# Mutating a nanobody against a Thermocrinis UPF0102 protein

The target is UPF0102 protein SAMN05444391_1363 from Thermocrinis.

Target sequence: MSTSKKGRLFEELAVRYLESLGYRILCRNYHCRYSEIDIVAQDGSCLVFVEVKGSNTSCDPLEKVDKRKVQRLLACAEMFLQNHPADECRVDIIVVHKGRLSHIKGVELF

Starting nanobody, numbered sequentially along the chain: QVQLQESGGGLVQAGGSLRLSCAASGSIVSNNFVGWYRQAPGKQREFVAISSGDQKVYAGSVKGRFTISRDNAKNTVYLQMNSLEPEDTAVYYCNVNRNSVNYWGQGTQVTVSA

Modelled complex:
Amino acid sequence: MSTSKKGRLFEELAVRYLESLGYRILCRNYHCRYSEIDIVAQDGSCLVFVEVKGSNTSCDPLEKVDKRKVQRLLACAEMFLQNHPADECRVDIIVVHKGRLSHIKGVELF
Amino acid sequence: QVQLQESGGGLVQAGGSLRLSCAASGSIVSNNFVGWYRQAPGKQREFVAISSGDQKVYAGSVKGRFTISRDNAKNTVYLQMNSLEPEDTAVYYCNVNRNSVNYWGQGTQVTVSA
Repeated sequence: MSTSKKGRLFEELAVRYLESLGYRILCRNYHCRYSEIDIVAQDGSCLVFVEVKGSNTSCDPLEKVDKRKVQRLLACAEMFLQNHPADECRVDIIVVHKGRLSHIKGVELF
Repeated sequence: QVQLQESGGGLVQAGGSLRLSCAASGSIVSNNFVGWYRQAPGKQREFVAISSGDQKVYAGSVKGRFTISRDNAKNTVYLQMNSLEPEDTAVYYCNVNRNSVNYWGQGTQVTVSA
């Protein structure tokens, strides 16, 4: 994912939000061959792979998550897990839209 | 060493307004992320608002009713709460995030009666 000034701001807001809830940030913008993970964090013993979505368009970014994007993120997460084993993991979405921050925990893969 | 002190909580009837203040020691409000969180009895701490520079984001449940602001000269963060509802009853905590280190106040109680 290409990072713009606005995209970096949304990611910074998401990081501060997560840290304020007690998550530990392990990595930002983790690149793998086919994709990247915006934020890798820990919520206790659970490893959390976070996608940050921000929108200035009229389209509501709370639409259902693109399954292809999630599948690519999971492939990238598998690379991360090879070197950072965890007992539990999940995928979260943080959406920043028109001054509202929403946190969707545990996105279903199916 | 950073210290944060909230004030302005209290008892208010539904539909009323309160303004919370958070005084910080040192010059920590300028150029950092500041925020408000709340915790009702038996519930987890809940995000209310974060501000960075001119950017402000809110939880959906308070958007349009609450406004975060700061006064850098007074090193103080504010939360203006309008159209209060009983569901807003909680302990409200001020937060400053500086270089990935979180500083918290001790909290101020807000109680909204029906």

All structures and outcomes here are computed predictions that no measurement has verified.

## Round 1: N97H

What is the verdict on N97H: tighter, looser or unchanged binding?

Much looser, by prediction. In the binder's CDR3 loop, Asn97 hydrogen-bonds to target Arg16 and Glu19 and rests against Arg16. With histidine, no reliable binding pose emerges. The larger ring may be hard to accommodate in this particular sequence.

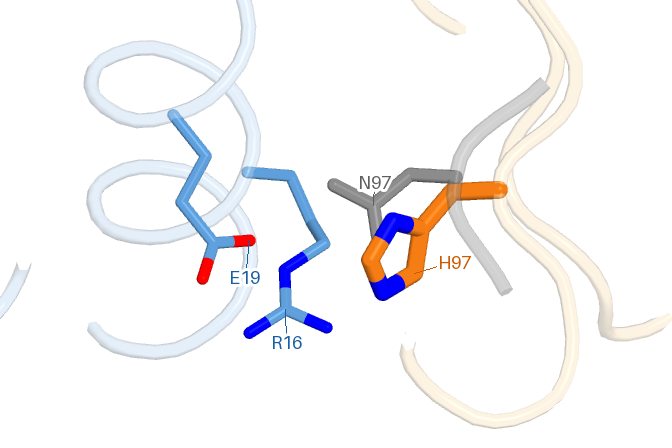
N97H near target Arg16 and Glu19, with the old side chain gray, the new one orange and target residues blue. Only one of the repeated predictions is pictured each time, with dashes for its possible hydrogen bonds; the text goes by what most predictions agree on, which may be fewer bonds.

## Round 2: S100R

Is S100R likely to hurt the interaction?

Yes, it is predicted to hurt. CDR3 Ser100 hydrogen-bonds to target Glu19. Arginine could in principle pair with that glutamate, but the binder's placement becomes uncertain, perhaps because the added positive charge sits near target Arg16.

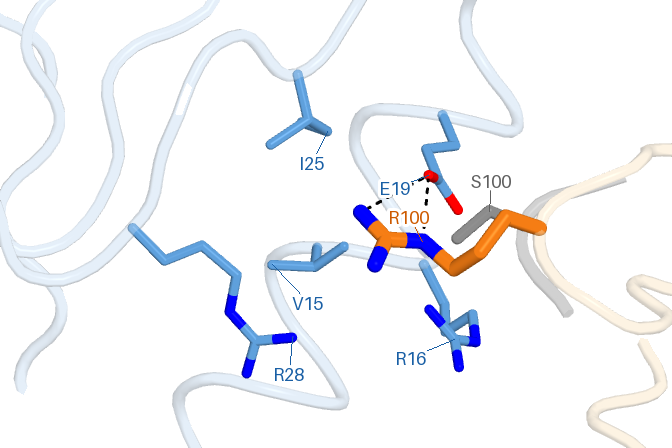
S100R with target Arg16, Glu19 and Arg28.

## Round 3: N99G

Could N99G boost affinity for the target?

No, predicted binding falls sharply. CDR3 Asn99 has no steady target contact, yet this variant finds no convincing pose. The contacts do not explain the loss.

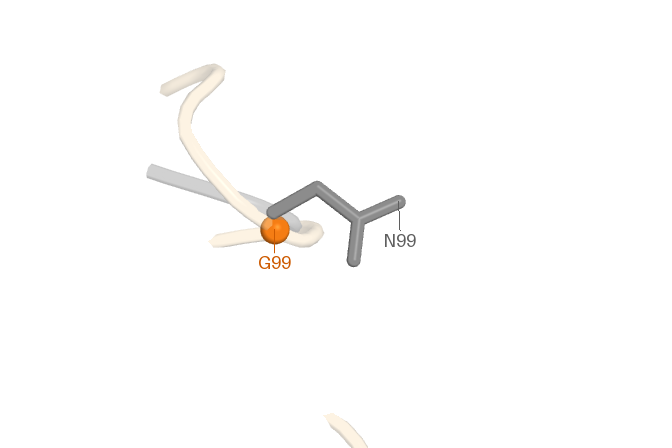
N99G laid onto the parent's pose, with no target residue close enough to draw.

## Round 4: K56N+N97H

Does K56N+N97H represent an improvement in binding?

Yes, a predicted improvement, and it becomes the parent sequence. Binder His97 retains the packing against target Arg16 and the hydrogen bond to Glu19, though not the bond to Arg16. In CDR2, position 56 only grazes target Gly99 before and after. Since N97H alone fares badly, K56N evidently makes the difference when histidine is present, for reasons the contacts leave open.

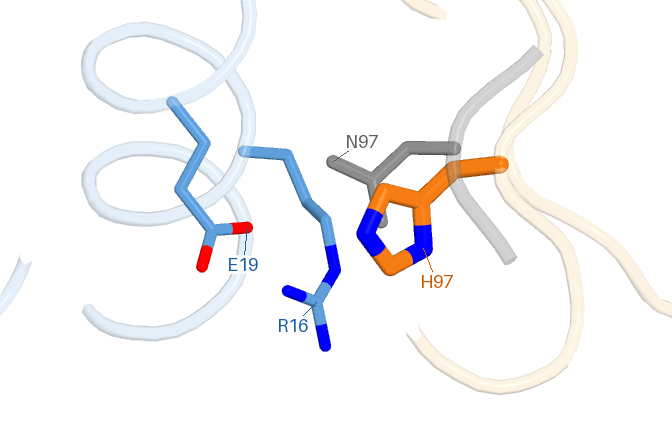
N97H beside target Arg16 and Glu19.

## Round 5: S52E+V57A

Does S52E+V57A make binding tighter, looser or the same?

Far looser in the prediction, with no dependable pose. In CDR2, Val57 nestles against target Leu13, Gly99 and Leu101, while Ser52 skims Leu9 and Leu13. Alanine may leave a gap in this greasy patch, and glutamate brings a charge close to it. Either could be responsible.

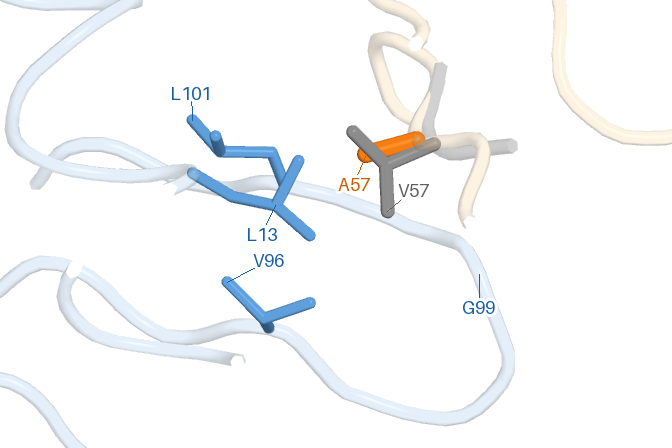
V57A among target Leu13, Val96, Gly99 and Leu101.

## Round 6: F33V

Would F33V be expected to harm the interaction?

Yes, the predicted harm is large. CDR1 Phe33 lies across Glu12, Leu13 and Arg16 on the target helix. With valine the binder has no settled placement, probably because a short, branched side chain cannot cover the same surface.

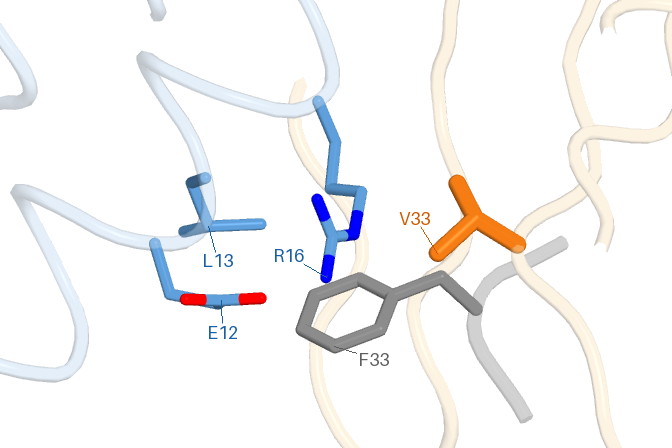
F33V against target Glu12, Leu13 and Arg16.

## Round 7: Y58I

Could Y58I strengthen the binder's hold?

No, it is predicted to weaken it greatly. CDR2 Tyr58 forms backbone-to-backbone hydrogen bonds with target Gly99 and Leu101. Isoleucine has the same backbone groups, yet the pose becomes unreliable, suggesting that the tyrosine side chain helps position this segment.

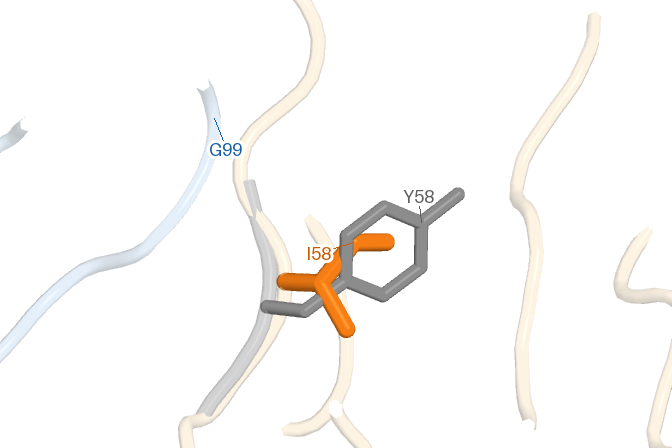
Y58I beside target Gly99.

## Round 8: V57Y+A59F

Is V57Y+A59F an improvement on the parent sequence?

No, a large predicted regression, without a well-defined complex. Binder Val57 sits against target Leu13, Gly99 and Leu101, and Ala59 just reaches Leu101. Enlarging both neighbors of binder Tyr58 might disturb its backbone pairing, but neither mutation can be blamed individually.

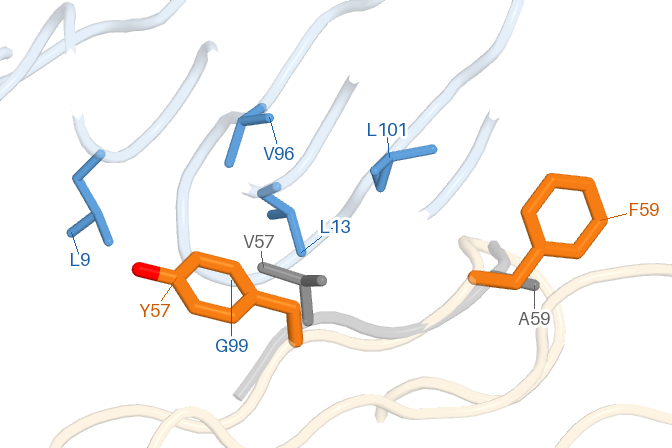
V57Y+A59F with target Leu9, Leu13, Val96, Gly99 and Leu101.

## Round 9: Y58S

What is the verdict on Y58S: tighter, looser or the same?

Much looser, as modelled. No trustworthy pose remains to show the backbone pairing with target Gly99 and Leu101. Both a small polar residue and an aliphatic one fail at binder position 58, so the aromatic ring may support the local structure.

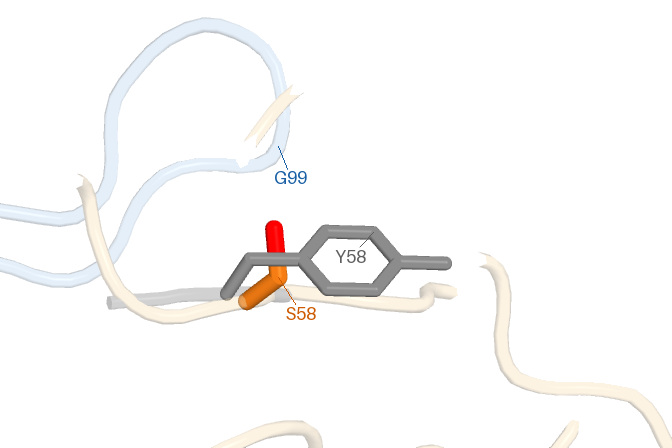
Y58S beside target Gly99.

## Round 10: Q55K

Is Q55K likely to hurt binding?

Yes, predicted binding weakens. CDR2 Gln55 leans on target Leu9. Lysine keeps that contact, reaches target Phe10 and hydrogen-bonds to the target's Asn56. These gains do not explain the loss, although partly burying a charge beside hydrophobic residues may be costly.

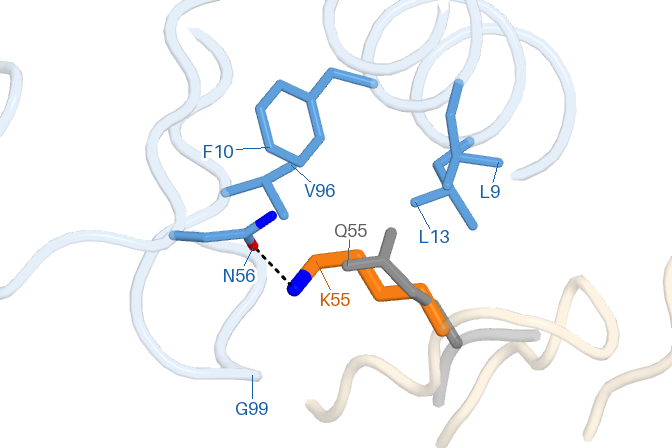
Q55K with target Leu9, Phe10 and Asn56.

## Round 11: V57A+H97L

Could V57A+H97L raise affinity?

No, computed affinity drops steeply, and the binder's position is unresolved. Alanine trims the side chain that meets target Leu13, Gly99 and Leu101, while leucine cannot reproduce binder His97's hydrogen bond to target Glu19. Both variants containing V57A fare poorly, but neither isolates it.

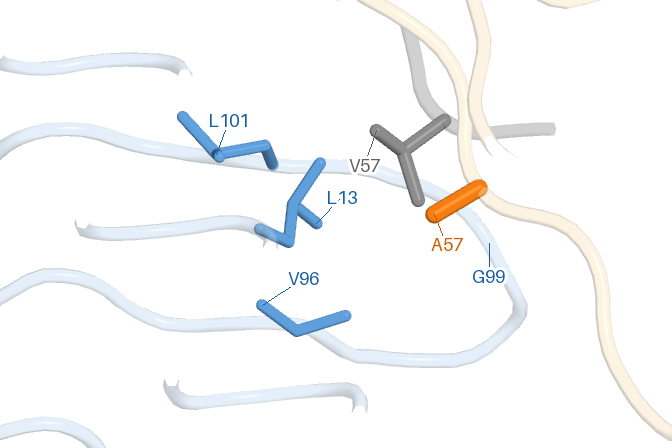
V57A facing target Leu13, Val96, Gly99 and Leu101.

## Round 12: V57F

Does V57F represent an improvement in binding?

Yes, a predicted improvement, and it joins the parent sequence. Binder Phe57 keeps valine's contacts with target Leu13 and Gly99 and trades Leu101 for Phe10 and Val96. The ring plausibly fills more of the hydrophobic space between helix and strand. Elsewhere, binder Asn102 gains hydrogen bonds to target Ser20 and the Glu19 backbone, while binder Ile50 loses its packing against target Tyr17.

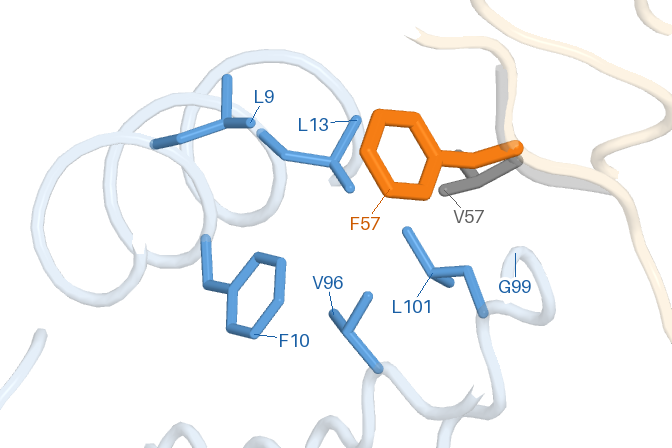
V57F among target Phe10, Leu13, Val96, Gly99 and Leu101.

## Round 13: Q55M+N56Q

Is binding tighter, looser or unchanged with Q55M+N56Q?

Far looser, by prediction, with no clear pose. Binder Gln55 now only brushes target Met1 and Leu9, and binder Asn56 scarcely meets target Gly99. Such faint contacts do not account for so large an effect.

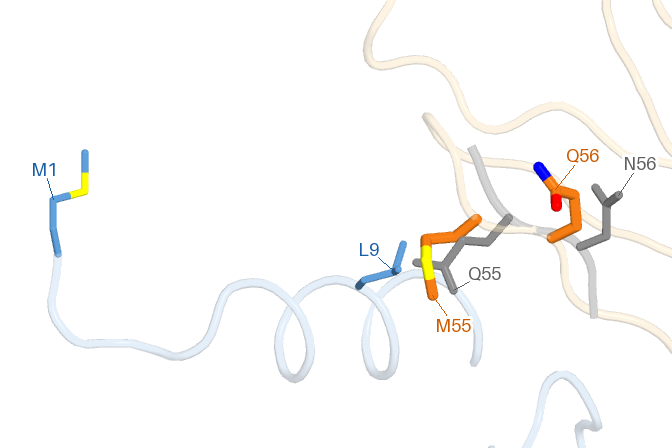
Q55M+N56Q near target Met1 and Leu9.

## Round 14: Q55Y

Would Q55Y be likely to damage the interaction?

Yes, the predicted damage is severe. Tyrosine turns light contact with target Met1 and Leu9 into firm packing, but CDR3 loses hydrogen bonds: Asn95 to target Ser20, His97 to target Glu19, and Asn102 to the Glu19 backbone. The new packing may shift the binder at the expense of these distant polar contacts.

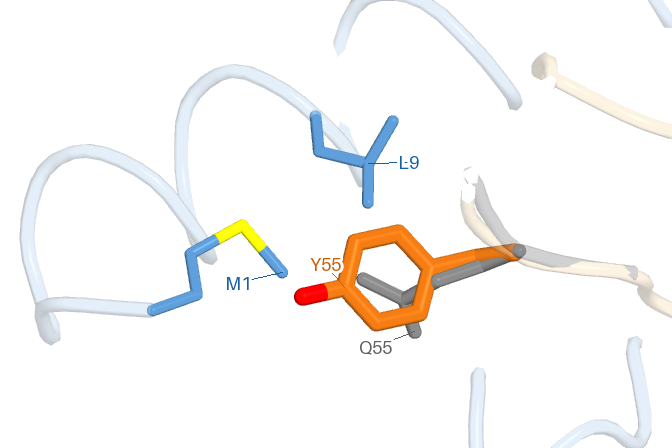
Q55Y near target Met1 and Leu9.

## Round 15: I50M+N95K

Could I50M+N95K boost binding?

No, it is expected to reduce it greatly, and no credible pose appears. In the parent sequence, CDR2 Ile50 rests on target Leu13 and CDR3 Asn95 hydrogen-bonds to target Ser20. Methionine is more flexible, and lysine may be too long for that bond, but their effects cannot be separated.

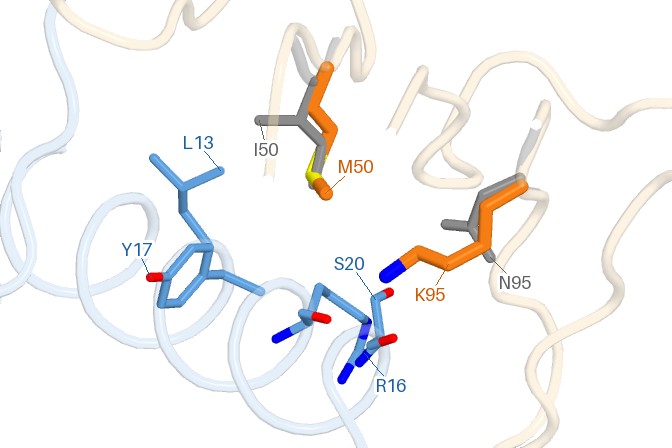
I50M+N95K laid onto the parent's pose, with target Leu13, Arg16, Tyr17 and Ser20.

## Round 16: N99G

Does N99G improve on the current parent sequence?

Yes, predicted binding improves, and the mutation is kept. Where Asn99 has no steady contact, binder Gly99 hydrogen-bonds through its backbone to target Arg16. Binder Ile50 also gains packing against Arg16, and His97 bonds to that arginine's backbone. Glycine may let the loop bend closer. The same mutation fails in round 3, so its benefit appears to depend on some or all of K56N, V57F and N97H.

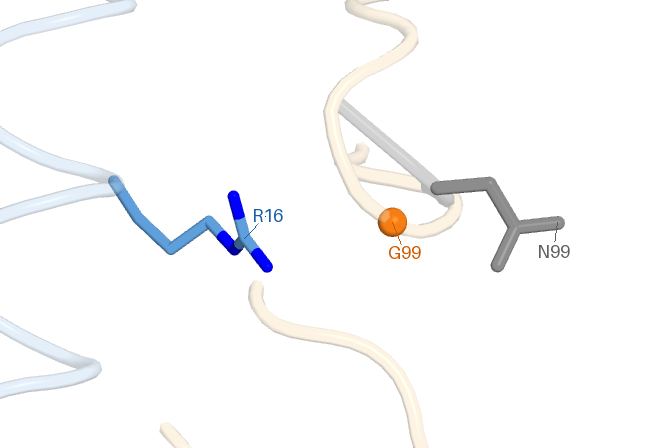
N99G beside target Arg16.

## Round 17: H97N+S100R

What is the verdict on H97N+S100R: tighter, looser or the same?

Much looser, as computed. Binder His97 hydrogen-bonds to target Ser20 and the Arg16 backbone. Asparagine still touches and bonds to Arg16 but loses Ser20, and binder Ile50 no longer presses against Arg16. Arg100, like the serine it replaces, only grazes target Arg16 and Glu19. Either mutation may contribute to the loss.

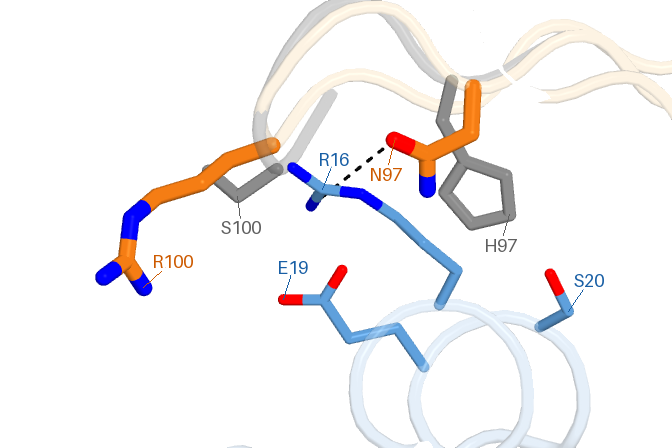
H97N+S100R with target Arg16, Glu19 and Ser20.

## What this target wants from a binder

The best design carries K56N+V57F+N97H+N99G. It has a confidently modelled interface and is predicted to bind far better than the start.

Final sequence: QVQLQESGGGLVQAGGSLRLSCAASGSIVSNNFVGWYRQAPGKQREFVAISSGDQNFYAGSVKGRFTISRDNAKNTVYLQMNSLEPEDTAVYYCNVHRGSVNYWGQGTQVTVSA

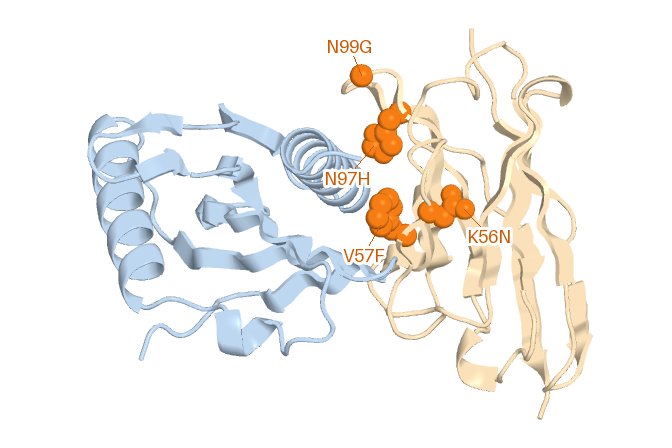
The final complex, with the target pale blue, the binder pale orange and side chains that differ from the start as orange spheres.

The predictions favor aromatic cover around target Leu13, supplied by binder Phe33 and Phe57, with aliphatic Ile50 alongside. They also favor tyrosine at binder position 58, whose backbone pairs with target Gly99 and Leu101. The unmutated framework extends the interface: Phe47 meets target Tyr17 and Leu101, Tyr37 and Trp104 meet target Ser20, and Lys63 bonds to the backbone of target Lys98.

Around target Arg16 and Ser20, the predictions favor hydrogen bonds from the side chains of binder Asn95 and His97 and the backbone of binder Gly99. Context matters: His97 is favored only in designs that also carry Asn56, and Gly99 only after the other retained mutations.

They disfavor shrinking binder Phe33, replacing Tyr58 with isoleucine or serine, and placing arginine at position 100. They also favor keeping Gln55, where lysine and tyrosine add local contacts yet weaken predicted binding.